# Changes to a minibinder against SdhE

The target is the FAD assembly factor SdhE from Hyphomicrobiales.

Target sequence: MNDALIIRKKQLLYRANHRGIKEMDIIIGGYADAFIMDMPVDVLDEFEKIMSELDRDLLTWFVGEVEVPAHIKSPLFDTILQHTIDRQKNK

Starting binder sequence: NNADNDTPPVLARKARTAARYRAAARRISDRGERFARGEVGDLEPDIRRARRLRRRAKSLIKRVNPKKGRKTFLAAYLAAALLDDFLRRQ

None of these binders has been made or tested, so every structure and binding effect here is a computed prediction.

## Arginine 26 to methionine

What happens when arginine 26, in the binder's first helix, changes to methionine?

The variant is predicted to bind worse than the starting design, which remains the template, meaning the best design so far. Arg26 forms a salt bridge with the target's Glu23. Neutral methionine cannot replace that charge pairing, which may be why the variant has no reliable placement on the target.

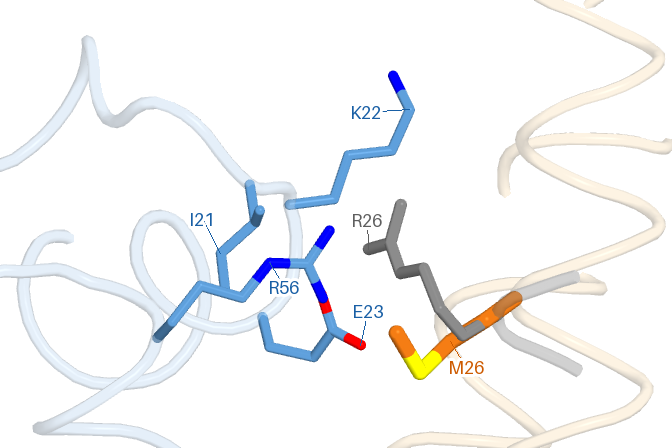
Arginine 26 to methionine, with the old side chain in gray, the new one in orange and target residues, including Glu23 and Arg56, in blue. Only one of the repeated predictions is pictured each time, with dashes for its possible hydrogen bonds; the text follows the consensus of the predictions, so the two can differ.

## Leucine 82 to lysine

How does leucine 82 to lysine fare in the third helix?

It is predicted to bind worse, and the template stands. Leu82 rests against the target's Lys22 and Glu23, whereas the variant's binding position is uncertain. Lysine could in principle pair with Glu23, but repulsion from Lys22 and poorer nonpolar packing may count for more.

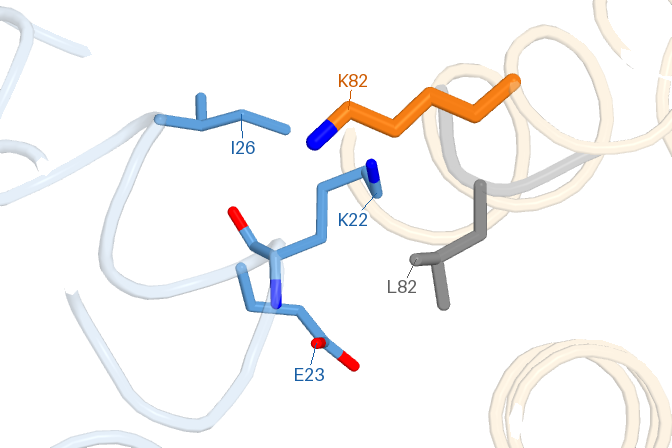
Leucine 82 to lysine, overlaid on the earlier pose beside target Lys22, Glu23 and Ile26.

## Leucine 78 to lysine and arginine 89 to serine

What comes of pairing leucine 78 to lysine with arginine 89 to serine, both in the third helix?

Predicted binding is worse, so neither change stays. In the template, Leu78 lies against the target's Glu23, Ile26 and Ile27, and Arg89 sits near the like charge of target Lys22. No dependable complex emerges for the variant. Burying a charge against isoleucines is a plausible cost, but this step does not separate the changes.

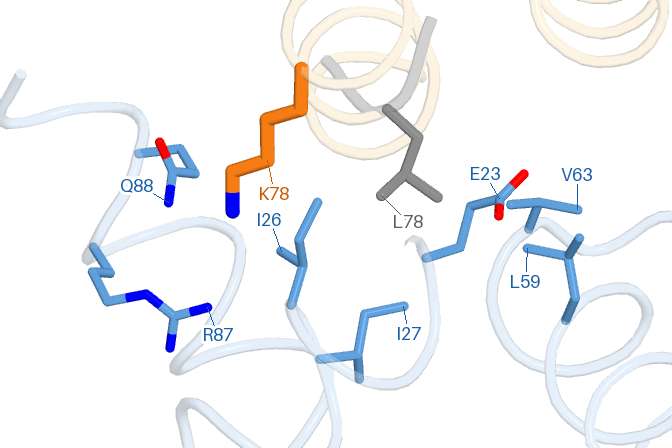
Leucine 78 to lysine, overlaid on the earlier pose near target Glu23, Ile26 and Ile27.

## Arginine 22 to tyrosine and arginine 70 to methionine

What if arginine 22 changes to tyrosine in the first helix, and arginine 70 to methionine in the third?

This pair is predicted to bind worse and is dropped. Arg22 touches the target's Leu59 and forms a salt bridge with its Glu65, while Arg70 hydrogen-bonds to target Gln82 and contacts Ile85. The variant cannot be placed with confidence, and either change could be responsible.

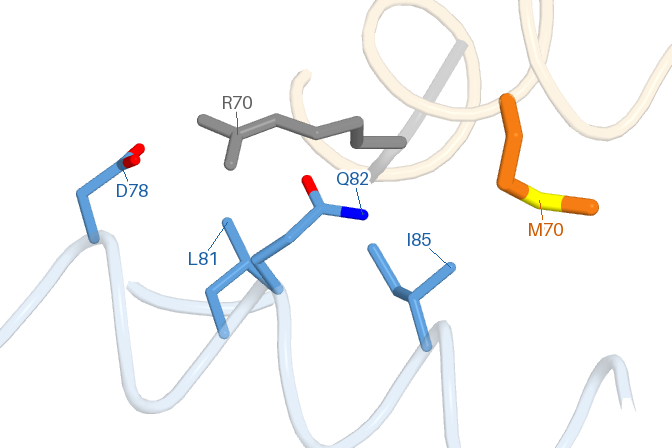
Arginine 70 to methionine, overlaid on the earlier pose near target Gln82 and Ile85.

## Lysine 71 to leucine

Does lysine 71 to leucine suit the third helix?

No, the variant is predicted to bind worse, and lysine stays. Lys71 runs along the target's Phe62, Val63 and Gly64 at the end of a helix. The shorter, branched leucine may fail to span that surface, although the modelled complex is too uncertain to show this.

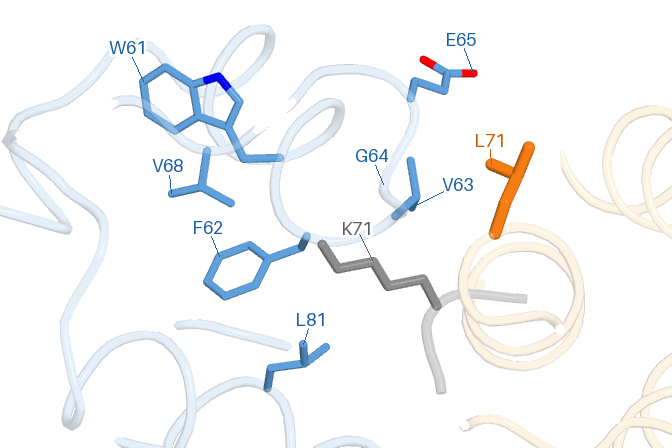
Lysine 71 to leucine beside target Phe62, Val63 and Gly64.

## Lysine 71 to tyrosine

What about lysine 71 to tyrosine?

Predicted binding is about the same, so the template is unchanged. Tyr71 keeps the contacts with target Phe62, Val63 and Gly64 and adds Leu81, while the binder's Arg70 loses its hydrogen bond to target Gln82. A positive charge therefore seems dispensable at position 71.

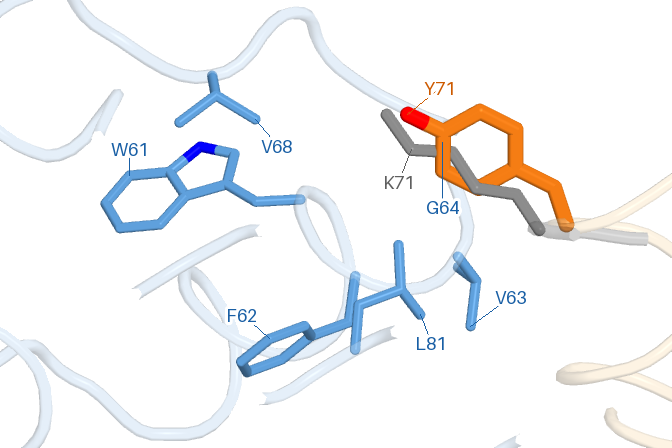
Lysine 71 to tyrosine among target Phe62, Val63, Gly64 and Leu81.

## Arginine 89 to tyrosine

How does the binder respond to arginine 89 to tyrosine, at the end of its third helix?

It is predicted to bind worse, and arginine is retained. Arg89 lies near the target's Lys22, so removing its charge might be expected to ease repulsion. Yet the variant finds no convincing pose, and the contacts do not explain why.

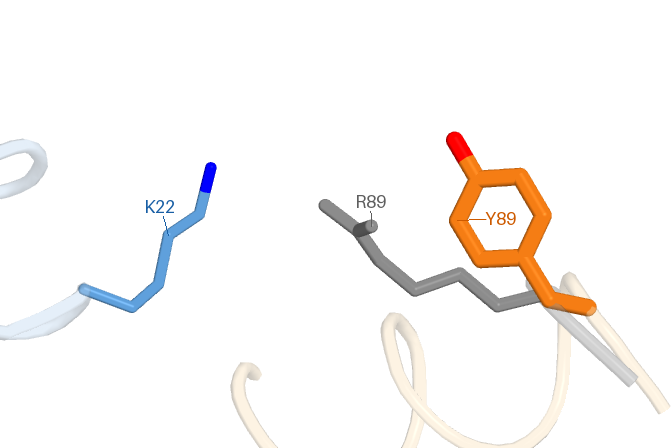
Arginine 89 to tyrosine near target Lys22.

## Alanine 19 to leucine and arginine 22 to leucine

What do alanine 19 to leucine and arginine 22 to leucine do together in the first helix?

The pair is predicted to bind far better and enters the template. Ala19 only grazes the target's Glu65, whereas Leu19 settles against both Val63 and Glu65. Leu22 also meets target Val63, giving up arginine's contact with Leu59 and salt bridge to Glu65. Elsewhere, binder Arg26 gains contact with target Arg56 and Leu59, and binder Glu33 forms a salt bridge with target Lys22.

Covering the nonpolar Val63 probably outweighs the lost charge pair, though neither leucine can be credited alone.

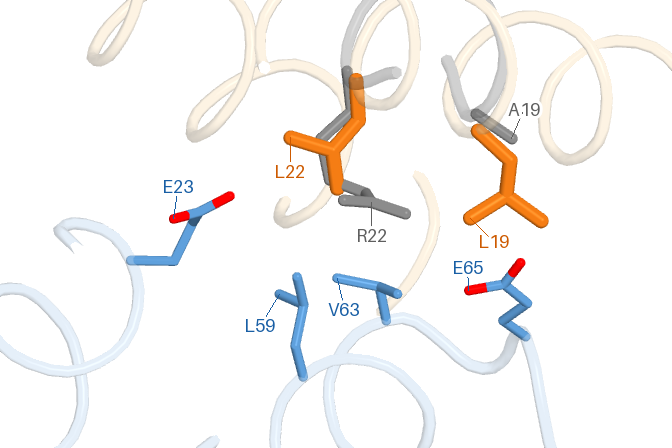
Alanine 19 to leucine and arginine 22 to leucine near target Leu59, Val63 and Glu65.

## Serine 29 to aspartate and leucine 74 to isoleucine

What follows from serine 29 to aspartate in the first helix, with leucine 74 to isoleucine in the third?

Binding is predicted to be worse, and both changes are set aside. Asp29 forms a salt bridge with the target's Lys22, which serine hardly reaches. Ile74 keeps target Val63 and Leu81 and gains Thr84, but loses Ile27 and Phe62. The binder's Lys71 also loses Phe62 and a hydrogen bond to the backbone of target Trp61. Isoleucine branches closer to the backbone than leucine and may fit this patch poorly, though its effect is not isolated.

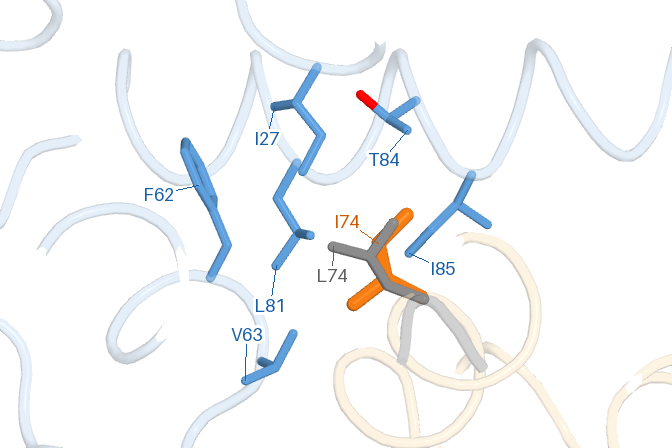
Leucine 74 to isoleucine among target Ile27, Phe62, Val63 and Leu81.

## Isoleucine 61 to methionine

Does isoleucine 61 to methionine, in the second helix, make a difference?

Yes, this variant is predicted to bind far better and becomes the template. Ile61 has no lasting contact with the target, but Met61 reaches its Gln88, as the binder's Phe73 now does too. The longer, flexible side chain appears to extend the packed surface.

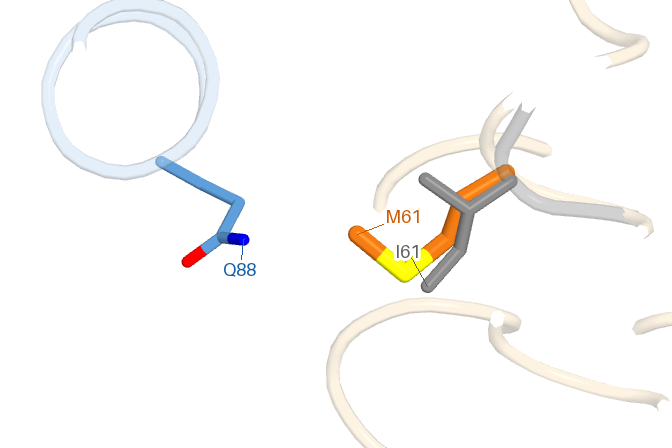
Isoleucine 61 to methionine beside target Gln88.

## Leucine 19 to proline and arginine 70 to phenylalanine

How do leucine 19 to proline and arginine 70 to phenylalanine fare together?

The prediction is far worse binding, so the template holds. Leu19 covers the target's Val63 and Glu65. Arg70 here has a salt bridge to target Asp78, a hydrogen bond to Gln82 and contact with Leu81 and Ile85. The variant has no trustworthy pose. Proline lacks the backbone hydrogen that a helix needs and may disrupt the first helix, but phenylalanine could also contribute.

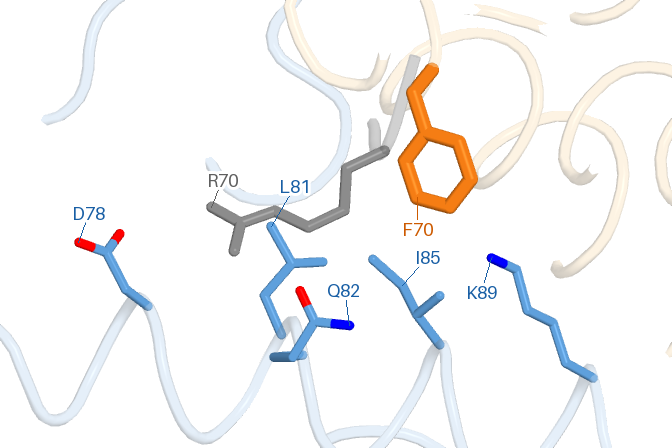
Arginine 70 to phenylalanine near target Asp78, Leu81, Gln82 and Ile85.

## Leucine 74 to proline and alanine 75 to glycine

What is the effect of leucine 74 to proline alongside alanine 75 to glycine?

The variant is predicted to bind far worse and is discarded. Leu74 contacts the target's Phe62, Val63, Leu81 and Thr84. Pro74 retains only Val63, and Gly75 loses alanine's hold on that same residue. The binder shifts, gaining contacts with target Ile26, Ile85 and Gln88 but losing others, including the salt bridge to Asp78. Both new residues tend to destabilize helices, which probably compounds the lost packing.

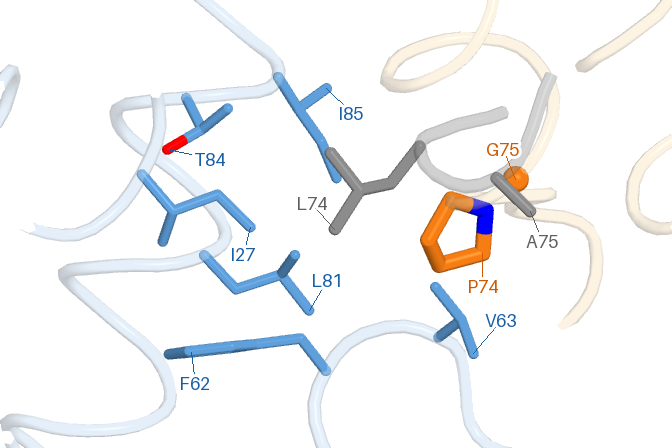
Leucine 74 to proline and alanine 75 to glycine facing target Phe62, Val63, Leu81 and Thr84.

## Arginine 70 to proline

Where does arginine 70 to proline lead?

It is predicted to bind better and is carried forward. Pro70 only brushes the target's Leu81 and Ile85, giving up arginine's bonds to Asp78 and Gln82, and binder Lys71 loses its hydrogen bond to target Trp61. These contacts do not account for the gain. One possibility is that proline steadies the start of the third helix, since it fits a helix's first turn much more readily than its middle.

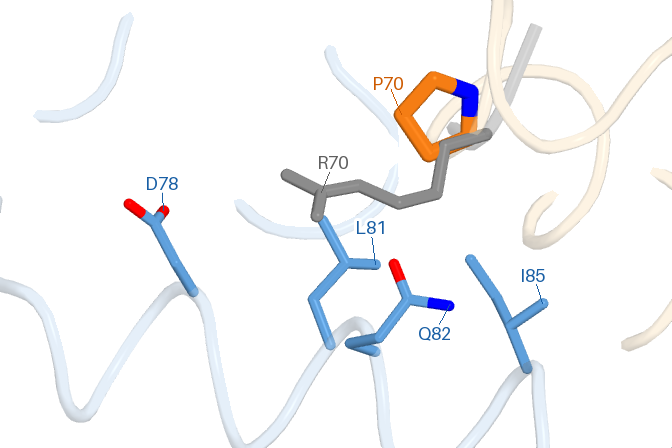
Arginine 70 to proline near target Asp78, Leu81, Gln82 and Ile85.

## Leucine 19 to arginine

How does leucine 19 to arginine compare with the template?

The variant is predicted to bind worse, so leucine stays. Arg19 still touches the target's Val63 and Glu65 but makes no salt bridge, and binder Leu22 loses contact with Val63. A charged neighbor may loosen the nonpolar cluster there.

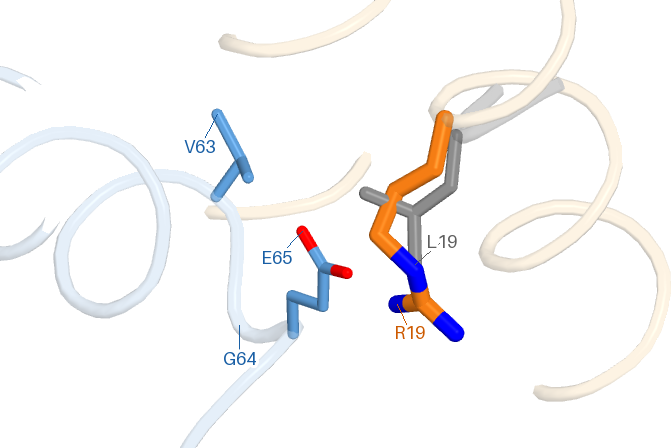
Leucine 19 to arginine beside target Val63, Gly64 and Glu65.

## Leucine 22 to methionine and lysine 71 to leucine

What happens when leucine 22 to methionine accompanies lysine 71 to leucine?

Far worse binding is predicted, and neither is kept. Met22 holds target Val63 and adds Leu59, while Leu71 keeps target Val63 and Leu81 but loses Phe62 and Gly64. Binder Leu19 also parts from target Glu65, and binder Arg26 from target Leu59. The earlier step with Leu71 alone suggests that it carries some of the cost, though methionine may add to it.

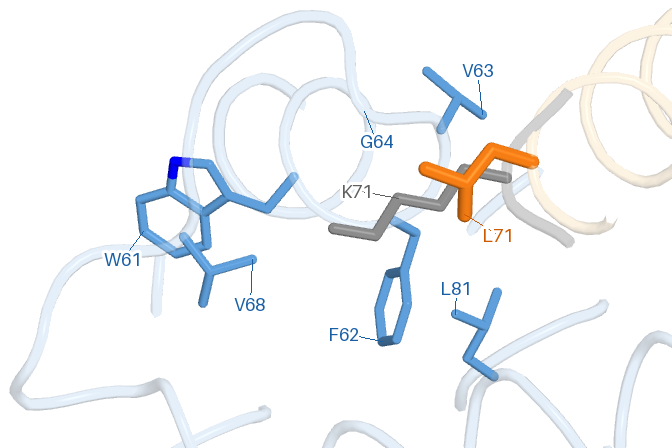
Lysine 71 to leucine near target Phe62, Val63, Gly64 and Leu81.

## Lysine 71 to arginine and alanine 80 to tyrosine

And what of lysine 71 to arginine with alanine 80 to tyrosine, both in the third helix?

The pair is predicted to bind about as well as the template, which stays. Arg71 preserves lysine's contacts and adds hydrogen bonds to the backbone of target Trp61 and Phe62, with no evident net benefit. Neither alanine nor tyrosine at binder position 80 engages the target consistently.

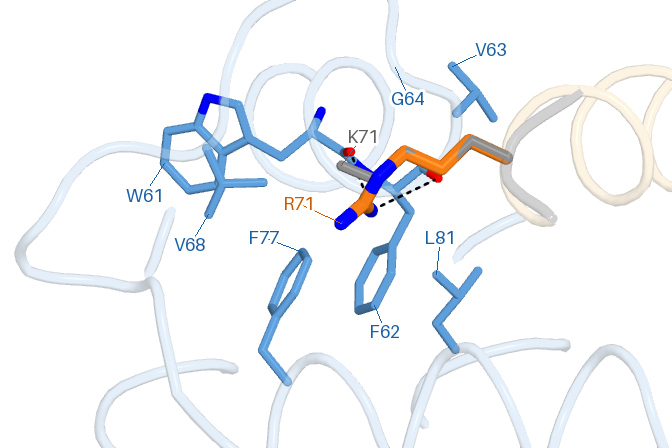
Lysine 71 to arginine beside target Trp61, Phe62, Val63 and Gly64.

## Leucine 19 to valine

What does leucine 19 to valine do?

The binder is predicted to bind worse with valine, so the change is dropped. Val19 touches the target's Glu65 but no longer Val63, and binder Leu22 moves from target Val63 to Leu59. Valine seems too short, suggesting that reach matters here as well as nonpolar character.

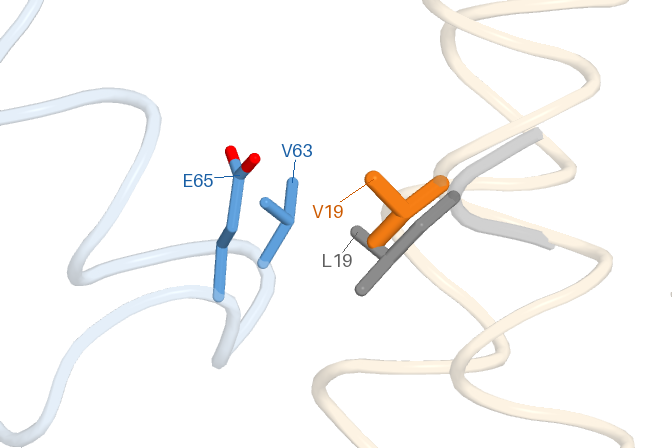
Leucine 19 to valine beside target Val63 and Glu65.

## Aspartate 85 to glutamate

Does aspartate 85 to glutamate, in the third helix, alter the prediction?

Predicted binding is essentially unchanged, and the template keeps aspartate. Asp85 forms a salt bridge with the target's Lys22, while Glu85 has no stable partner. Lys22 also loses its bridge to binder Glu33 and its closeness to binder Arg89. Lost attraction and eased repulsion may offset each other, or these charge pairs may contribute little.

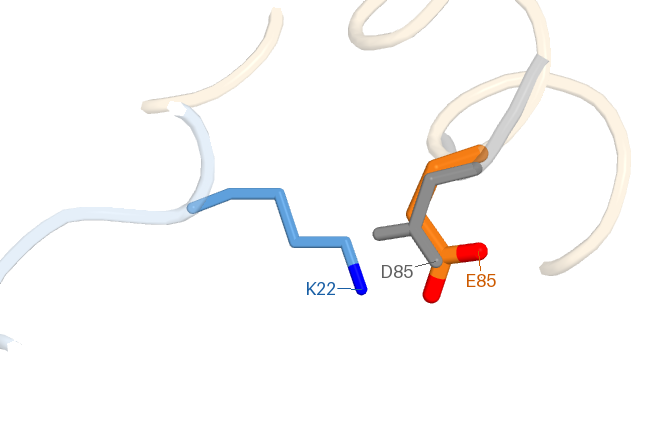
Aspartate 85 to glutamate near target Lys22.

## The resulting design

Which design ranks highest?

It combines alanine 19 to leucine, arginine 22 to leucine, isoleucine 61 to methionine and arginine 70 to proline. It is predicted to bind far better than the starting design, with a confidently modelled interface.

Final binder sequence: NNADNDTPPVLARKARTALRYLAAARRISDRGERFARGEVGDLEPDIRRARRLRRRAKSLMKRVNPKKGPKTFLAAYLAAALLDDFLRRQ

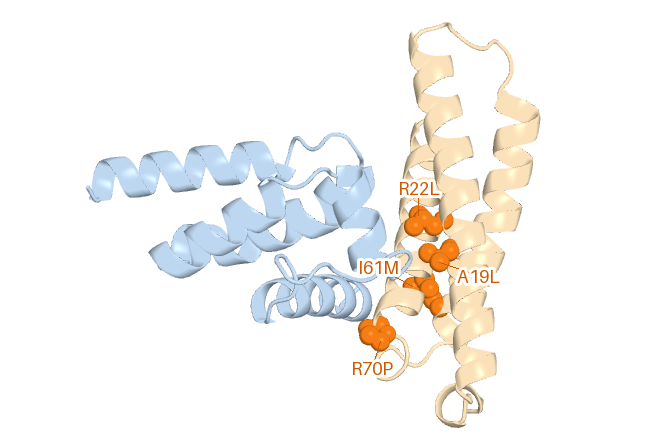
The whole final complex, with the target in pale blue, the binder in pale orange and the side chains that differ from the start as orange spheres.

What does this target want from a binder?

The predictions favor nonpolar cover for the target's Val63 and its surroundings, supplied by binder Leu19, Leu22, Leu74 and Ala75. Binder Leu78 extends that cover to target Ile26 and Ile27, and Leu82 to target Lys22 and Glu23. Around target Gln88, they favor methionine at binder position 61, beside the aromatic Phe73 and Tyr77. Position 71 appears to need a side chain that spans target Phe62 to Gly64, as lysine, arginine and tyrosine do, while proline suits position 70 despite little contact.

Among the binder's charges, the predictions favor keeping Arg26 opposite target Glu23 and, for unclear reasons, Arg89. Salt bridges to target Lys22 seem less decisive. They disfavor arginine or valine at binder position 19, leucine at 71 and lysine at 82. Evidence from paired changes also cautions against lysine at 78, isoleucine at 74, and helix-breaking residues at 19, 74 and 75.